Engineer: The surface this binder covers is a largely hydrophobic helical patch, with a neighboring strand edge and loops, on an HPr domain-containing protein from Eubacteriales.

The target sequence is: MITKKMFSTINEIQQIQRLASVCPEPVGIHSEDGSIIIDAKSYIGMYAIDFRRPVCIVTESKEFHEAIRDIGKTITD

The starting 73-residue minibinder is: NGEDEEEDERYFRRLFRLLLRGPSPVRVRMPGASEAEKRRELAEVIERAARNMVRFMPRREARRIIRELEAAQ

A model of the two together, with the target as the first chain:
């Protein structure tokens, strides 16, 4: 299951990381072209986010996708 | 000031590079790419992460993390 997001602030990224840290499933953040995969549970790793480009949130957890619904801007194209 | 930010960026670059040697928070996935291409991509990630840490991480938080990593050595 994949949700595409545009994040504009570090606070949004920090919210994602906090939710990921309590999620029992793996949570990955993939660059738009898929070449970079960031572990969303990693506090330091989240600083690798490129705020100029959309990213894909990749996880099997439906609960996680629902929890982040209002964090960042969901891209639906 | 600018001098402090340059030194901090250099430190964060080294820190992030060390984190990549353990259980890495970041993976590069470029099937068919040369080792040089993958290394360039990873270097860009390290530079971006370091820049973001200098710009966005509170100084007190950064110093705490640095201290903890140094203690773990």

How do they meet?

Analyst: The structures are modeled, so every effect on binding is a prediction rather than a measurement. The binder's strand and adjoining loops form backbone hydrogen bonds with target Ser35, Ile37 and Asp39, while its three helices gather around target Tyr43, Ile44, Tyr47 and Ala48. Each design mutates the reference, the best binder so far.

Engineer: Binder Asn52 hydrogen-bonds to the backbone of target Tyr47 and Ile49 and touches Tyr47 and Phe51. What does p.Asn52Val do?

Analyst: It is predicted to be harmless. Valine still meets target Tyr47 but cannot make those bonds. New contacts elsewhere, including binder Ala49 against target Tyr47, may compensate. A tie leaves the reference unchanged.

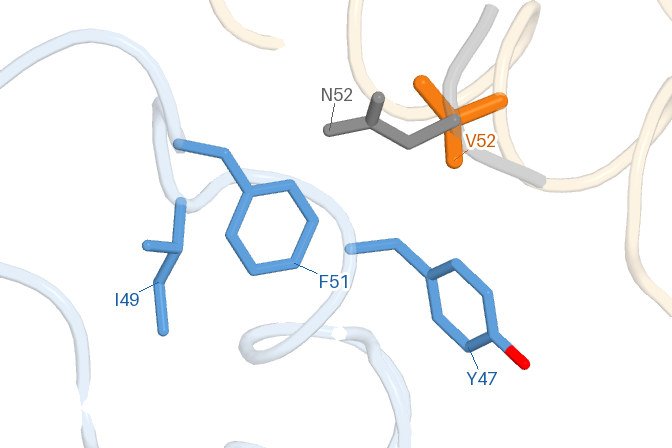
The p.Asn52Val site is shown with the old side chain gray, the new one orange, and target Tyr47, Ile49 and Phe51 blue. Each close-up shows one of several predicted models, with close polar atoms joined by dashes; the text follows the consensus of the predictions, so the two can differ.

Engineer: What about p.Phe16Met, p.Leu19Arg and p.Met30Ile together? The phenylalanine touches target Ile44 and Gly45, the leucine Ile44, and the methionine Ser35.

Analyst: That design ranks worse. Binder Met16 only grazes target Ile44, the arginine finds no lasting partner, and the isoleucine stays against Ser35. Thinner hydrophobic cover over Ile44 may be responsible, though no mutation is isolated.

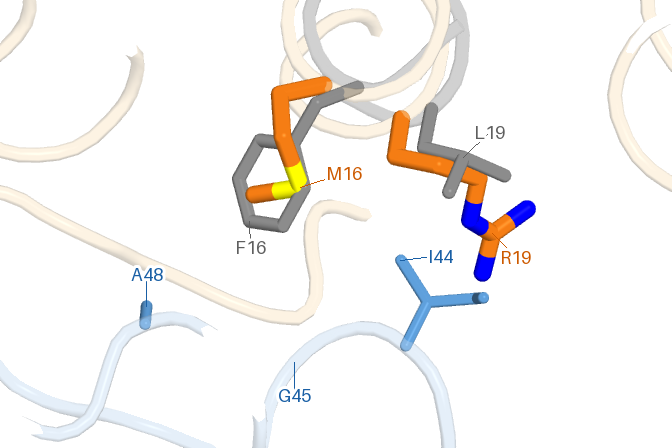
The mutations p.Phe16Met and p.Leu19Arg appear with target Ile44, Gly45 and Ala48.

Engineer: Take p.Arg29Thr, p.Met57Ile and p.Glu61Leu. The arginine pairs backbones with target Ser35 and touches Ile37, the methionine meets Tyr47, and the glutamate hydrogen-bonds to Tyr43.

Analyst: Predicted affinity falls. Threonine adds bonds to the backbone of target Gly34 and Ser35, and isoleucine keeps Tyr47, but leucine hardly reaches Tyr43. Binder Asn52 also loses target Ile49 and Phe51, so the losses may outweigh the gains.

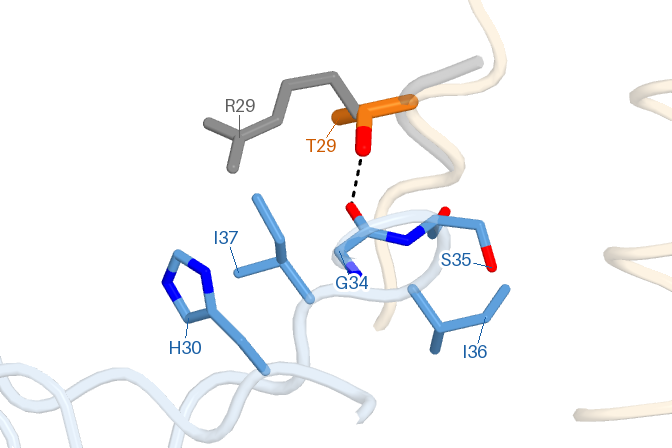
Target Gly34, Ser35 and Ile37 are drawn around p.Arg29Thr.

Engineer: Binder Val45 rests against target Ile36. How does p.Val45Ala fare?

Analyst: It ranks about level. Alanine only brushes target Ile36 and Ala48, but binder Ala49 and Met53 gain contacts with target Tyr47 and Ile44, perhaps offsetting the lost bulk.

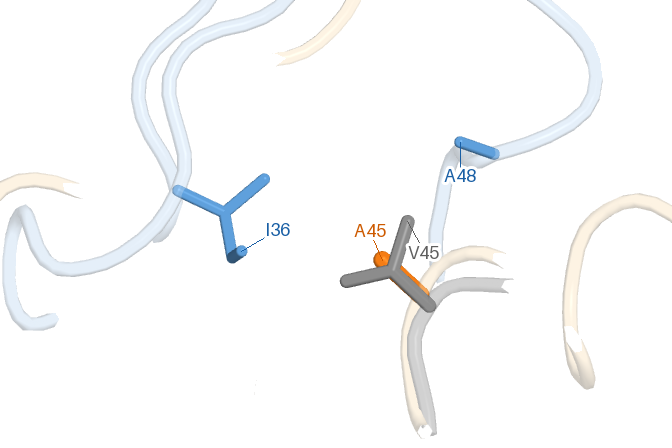
The p.Val45Ala site appears beside target Ile36 and Ala48.

Engineer: And p.Arg27Glu, where the arginine lies against target Ile37 and pairs with its backbone?

Analyst: Predicted affinity holds steady. Glutamate keeps both interactions, probably because backbone pairing depends little on side-chain charge.

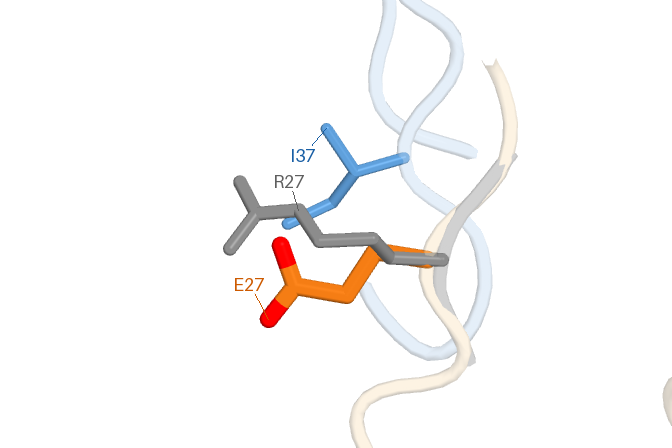
Target Ile37 is shown beside p.Arg27Glu.

Engineer: Binder Phe56 sits against target Ile10 and Phe51. What happens with p.Phe56Val?

Analyst: Predicted affinity falls sharply. Valine keeps target Ile10 and trades Phe51 for Tyr47. The p.Asn52Val design loses that same Phe51 contact harmlessly, so the likelier cause is losing a broad aromatic ring over this hydrophobic patch.

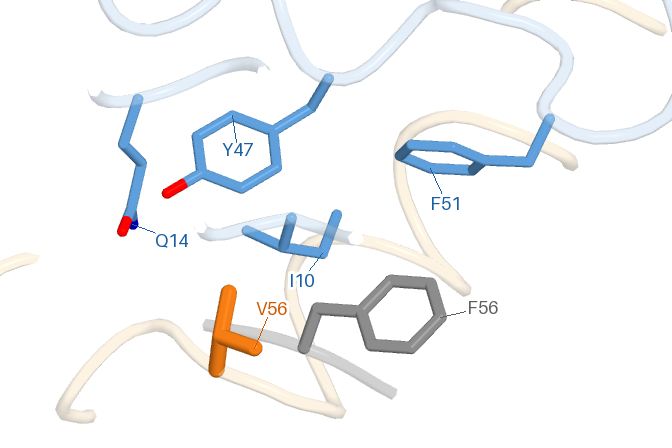
The p.Phe56Val site is drawn with target Ile10, Gln14, Tyr47 and Phe51.

Engineer: Consider p.Pro25Tyr, p.Glu41Ala and p.Phe56Ser. The proline pairs backbones with target Asp39 and touches Gly45, the glutamate bonds to Ser35 and touches Ile36, and the phenylalanine covers Ile10 and Phe51.

Analyst: The combination underperforms in silico. Tyrosine moves to target Ile44 without the Asp39 bond, alanine has no stable contact, and serine merely skims Tyr47. Removing the ring at binder position 56 plausibly contributes again.

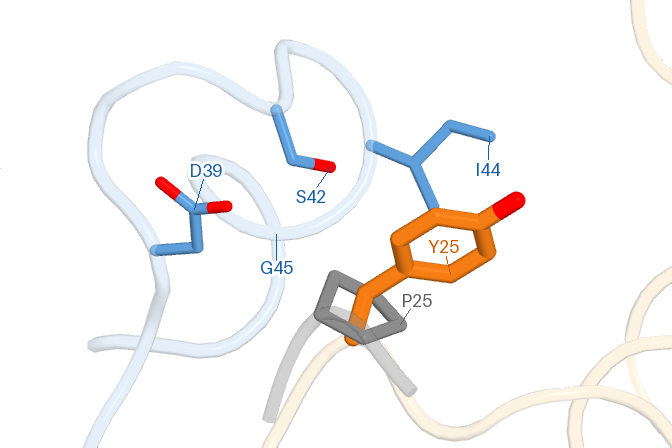
Target Asp39, Ser42, Ile44 and Gly45 appear with p.Pro25Tyr.

Engineer: Binder Arg48 bonds to the backbone of target Ala48 and leans on Asp50. What of p.Arg48Asn?

Analyst: The calculation has no clear preference. Asparagine gives up target Asp50 but bonds to the backbone of both Ala48 and Ile49, suggesting that a shorter hydrogen-bond donor suffices.

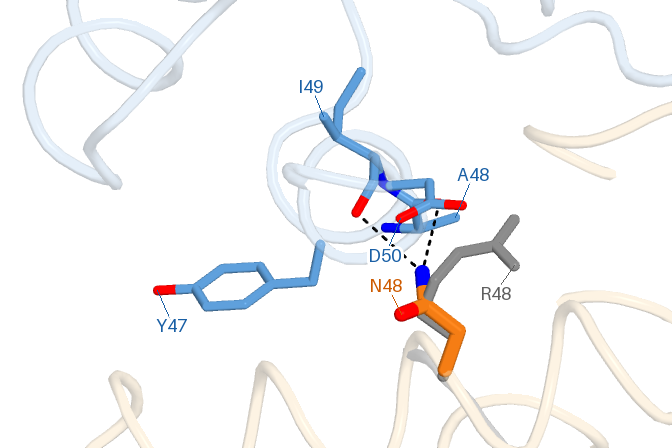
The p.Arg48Asn site is shown with target Ala48, Ile49 and Asp50.

Engineer: How about p.Arg29Pro, replacing the arginine that pairs with target Ser35 and touches Ile37?

Analyst: It is predicted to be harmless. Proline has no backbone NH and the bond disappears, but its ring lies against target Ser35 and Ile37, which may make up the difference.

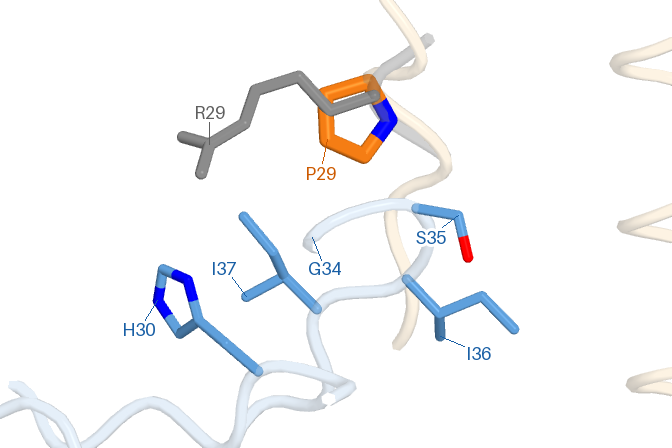
Target Ser35, Ile36 and Ile37 are drawn near p.Arg29Pro.

Engineer: Binder Glu41 bonds to target Ser35 and touches Ile36. What does p.Glu41Thr do?

Analyst: The ranking hardly moves. Threonine retains only the contact with target Ile36, so the hydrogen bond looks dispensable.

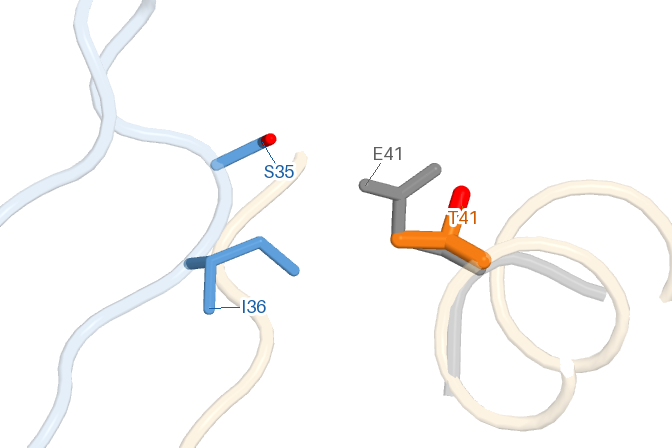
The p.Glu41Thr site appears with target Ser35 and Ile36.

Engineer: And p.Met30Val, at the loop methionine resting on target Ser35?

Analyst: It is predicted to be harmful. Valine scarcely reaches target Ser35, although the p.Asn52Val design loses that contact without penalty. This loop may dislike beta-branched residues, which would also fit the design containing p.Met30Ile.

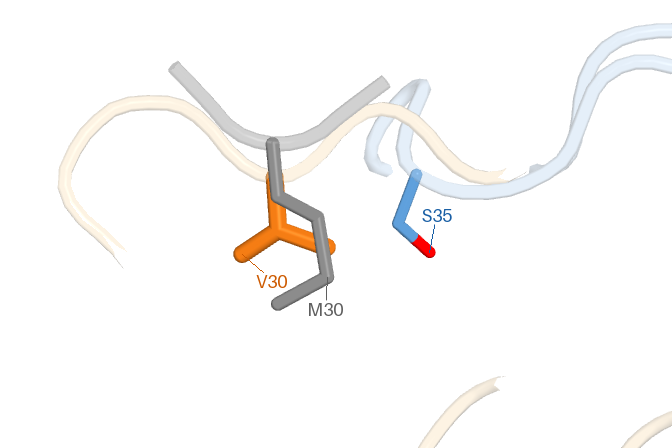
Target Ser35 is drawn next to p.Met30Val.

Engineer: Binder Val28 only grazes target Ser35 and Ile36 from the strand. What follows from p.Val28Ala?

Analyst: Predicted affinity is about the same. Alanine grazes the same pair, while binder Asn52 loses target Phe51. The valine's extra bulk seems to contribute little.

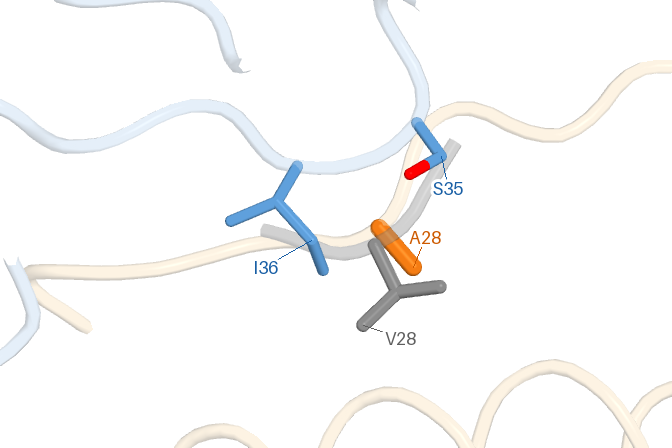
The p.Val28Ala site is shown beside target Ser35 and Ile36.

Engineer: What about p.Pro25Ile? That loop proline bonds to the backbone of target Asp39 and meets Gly45.

Analyst: It matches the reference in silico. Isoleucine loses target Gly45, and binder Ile65 loses target Ile44, but the backbone bond survives and may matter more than the ring.

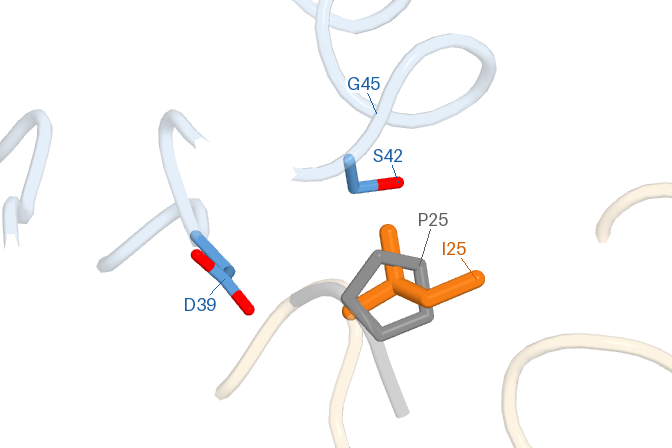
Target Asp39, Ser42 and Gly45 accompany p.Pro25Ile.

Engineer: Now take p.Phe16Leu, p.Arg29Pro and p.Glu61Ser. The phenylalanine meets target Ile44 and Gly45, the arginine Ser35 and Ile37, and the glutamate Tyr43.

Analyst: This design is disfavored by the calculation. Leucine and serine make no lasting contact, and proline keeps only target Ile37. Binder Arg48 and Asn52 lose interactions too, despite hydrophobic gains elsewhere. Proline alone is tolerated, which points to the other mutations or the combination.

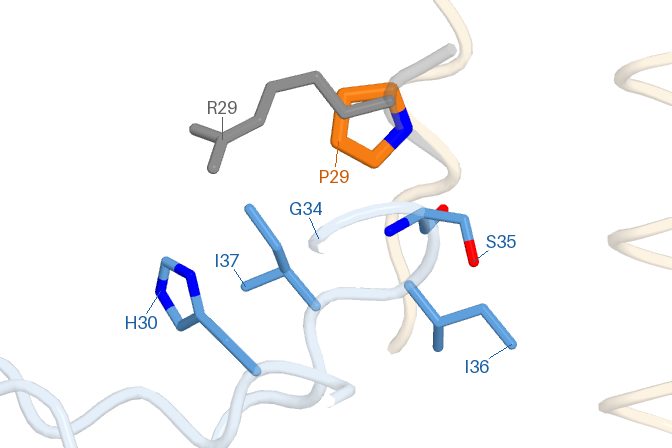
This design's p.Arg29Pro is shown with target Ser35, Ile36 and Ile37.

Engineer: Binder Glu44, on the second helix, has no stable contact with the target. How does p.Glu44Arg fare?

Analyst: It ranks far better and becomes the reference. Arginine has no stable contact either. Binder Met57 gains target Tyr43, while binder Phe16, Met30 and Asn52 lose target Ile44, Ser35 and Phe51, respectively. These contacts do not explain the gain; altered charge balance is one possibility.

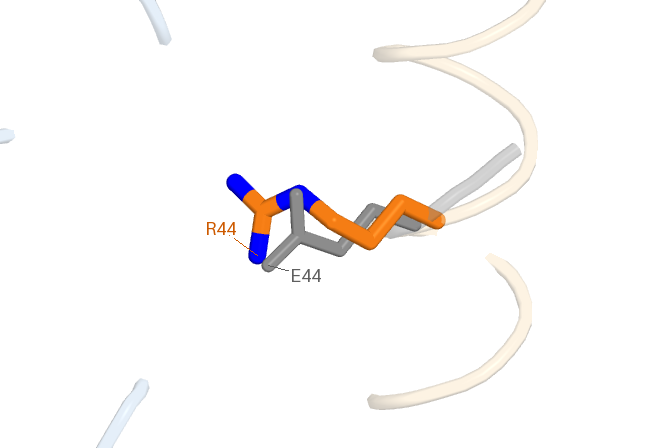
The p.Glu44Arg site is shown with no target residue near enough to draw.

Engineer: With that carried forward, what do p.Leu19Phe, p.Ala49Ile and p.Leu69Tyr do? Both leucines just brush target Ile44, and the alanine touches Ala48.

Analyst: Predicted affinity falls. Both new rings settle against target Ile44, and isoleucine reaches Tyr47 as well as Ala48. Added contact does not account for a decline, though the larger side chains may crowd the interface.

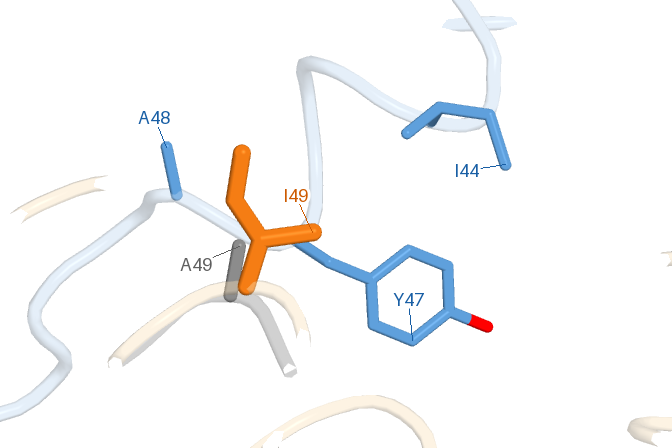
Target Ile44, Tyr47 and Ala48 are drawn around p.Ala49Ile.

Engineer: And p.Tyr11Leu, p.Val45Ala and p.Phe56Tyr? In the reference, the tyrosine has no regular target partner, the valine touches target Ile36, and the phenylalanine Ile10.

Analyst: The design outperforms the reference in silico and replaces it. Leucine stays off the interface, alanine keeps target Ile36, and binder Tyr56 spans target Ile10 and Phe51. Binder Leu19 and Met30 regain target Ile44 and Ser35. Fuller aromatic coverage may help, but no mutation can take sole credit, and p.Val45Ala alone is neutral in the starting design.

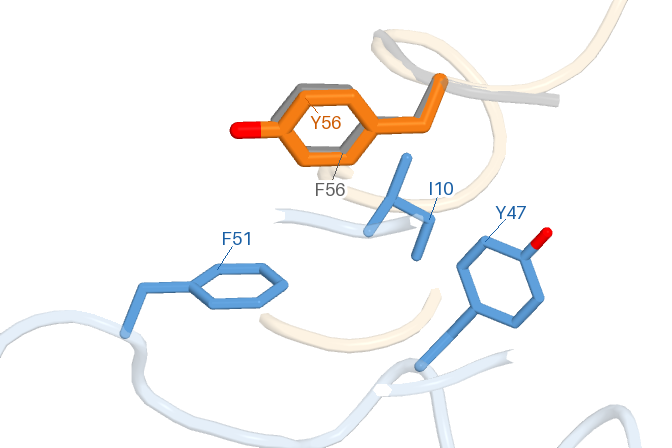
The p.Phe56Tyr site appears with target Ile10, Tyr47 and Phe51.

Engineer: Binder Glu61, on the third helix, hydrogen-bonds to target Tyr43. What does p.Glu61Arg do?

Analyst: It ranks about the same, so the reference stands. Arginine also bonds to target Tyr43, plausibly because a tyrosine hydroxyl can either donate or accept.

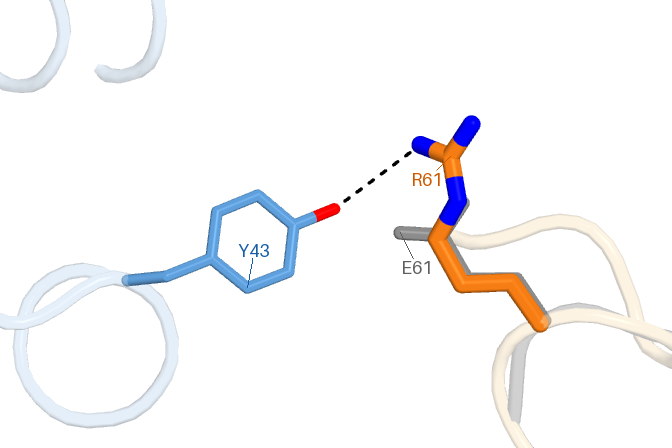
Target Tyr43 is shown beside p.Glu61Arg.

Engineer: Binder Arg27 still touches target Ile37 and pairs with its backbone. What about p.Arg27Ile?

Analyst: It is predicted to be harmless, and is not carried forward. Isoleucine keeps only the backbone bond, suggesting again that the main chain does the work here.

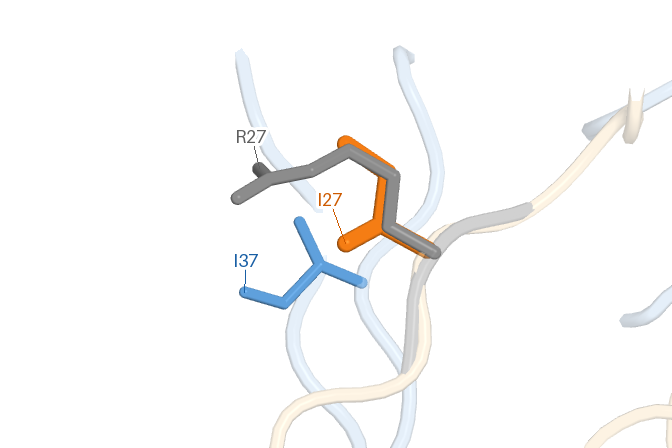
The p.Arg27Ile site is drawn with target Ile37.

Engineer: Which design comes out best overall?

Analyst: The one carrying p.Tyr11Leu, p.Glu44Arg, p.Val45Ala and p.Phe56Tyr. It ranks far better than the start, and its interface is predicted with confidence.

Its sequence is: NGEDEEEDERLFRRLFRLLLRGPSPVRVRMPGASEAEKRRELARAIERAARNMVRYMPRREARRIIRELEAAQ

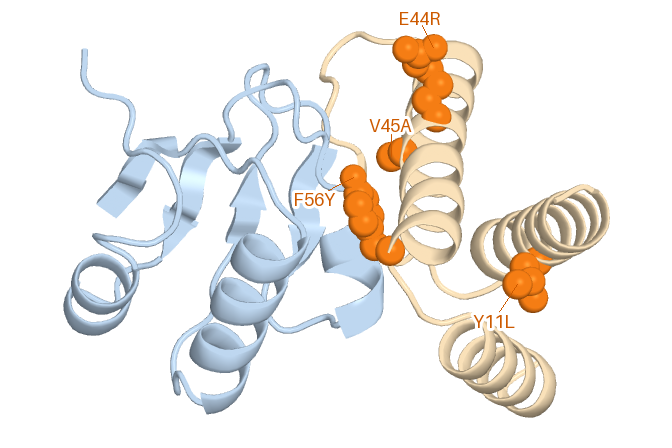
The final complex is shown with the target pale blue, the binder pale orange, and side chains differing from the start as orange spheres.

Engineer: So what does this target want from a binder?

Analyst: The predictions favor a large aromatic residue at binder position 56, over target Ile10 and Phe51. They also favor hydrophobic cover from binder Leu19, Ala49, Met53, Met57 and Ile65 across target Tyr43, Ile44, Tyr47 and Ala48, with backbone pairing along target Ile37. Arginine is strongly favored over glutamate at binder position 44, despite lacking a stable contact.

Hydrogen-bond donors at binder positions 48 and 52 suit the target backbone from Tyr47 to Ile49, although valine is tolerated at 52. At binder position 61, either glutamate or arginine can partner target Tyr43. Binder positions 25, 27, 28, 29, 41 and 45 each accept the single mutations tried.

The calculation disfavors shrinking binder residue 56 or putting valine at 30. Less certainly, since those mutations come in groups, it disfavors both stripping and overfilling the hydrophobic cover around target Ile44, and leaving target Tyr43 without a polar partner.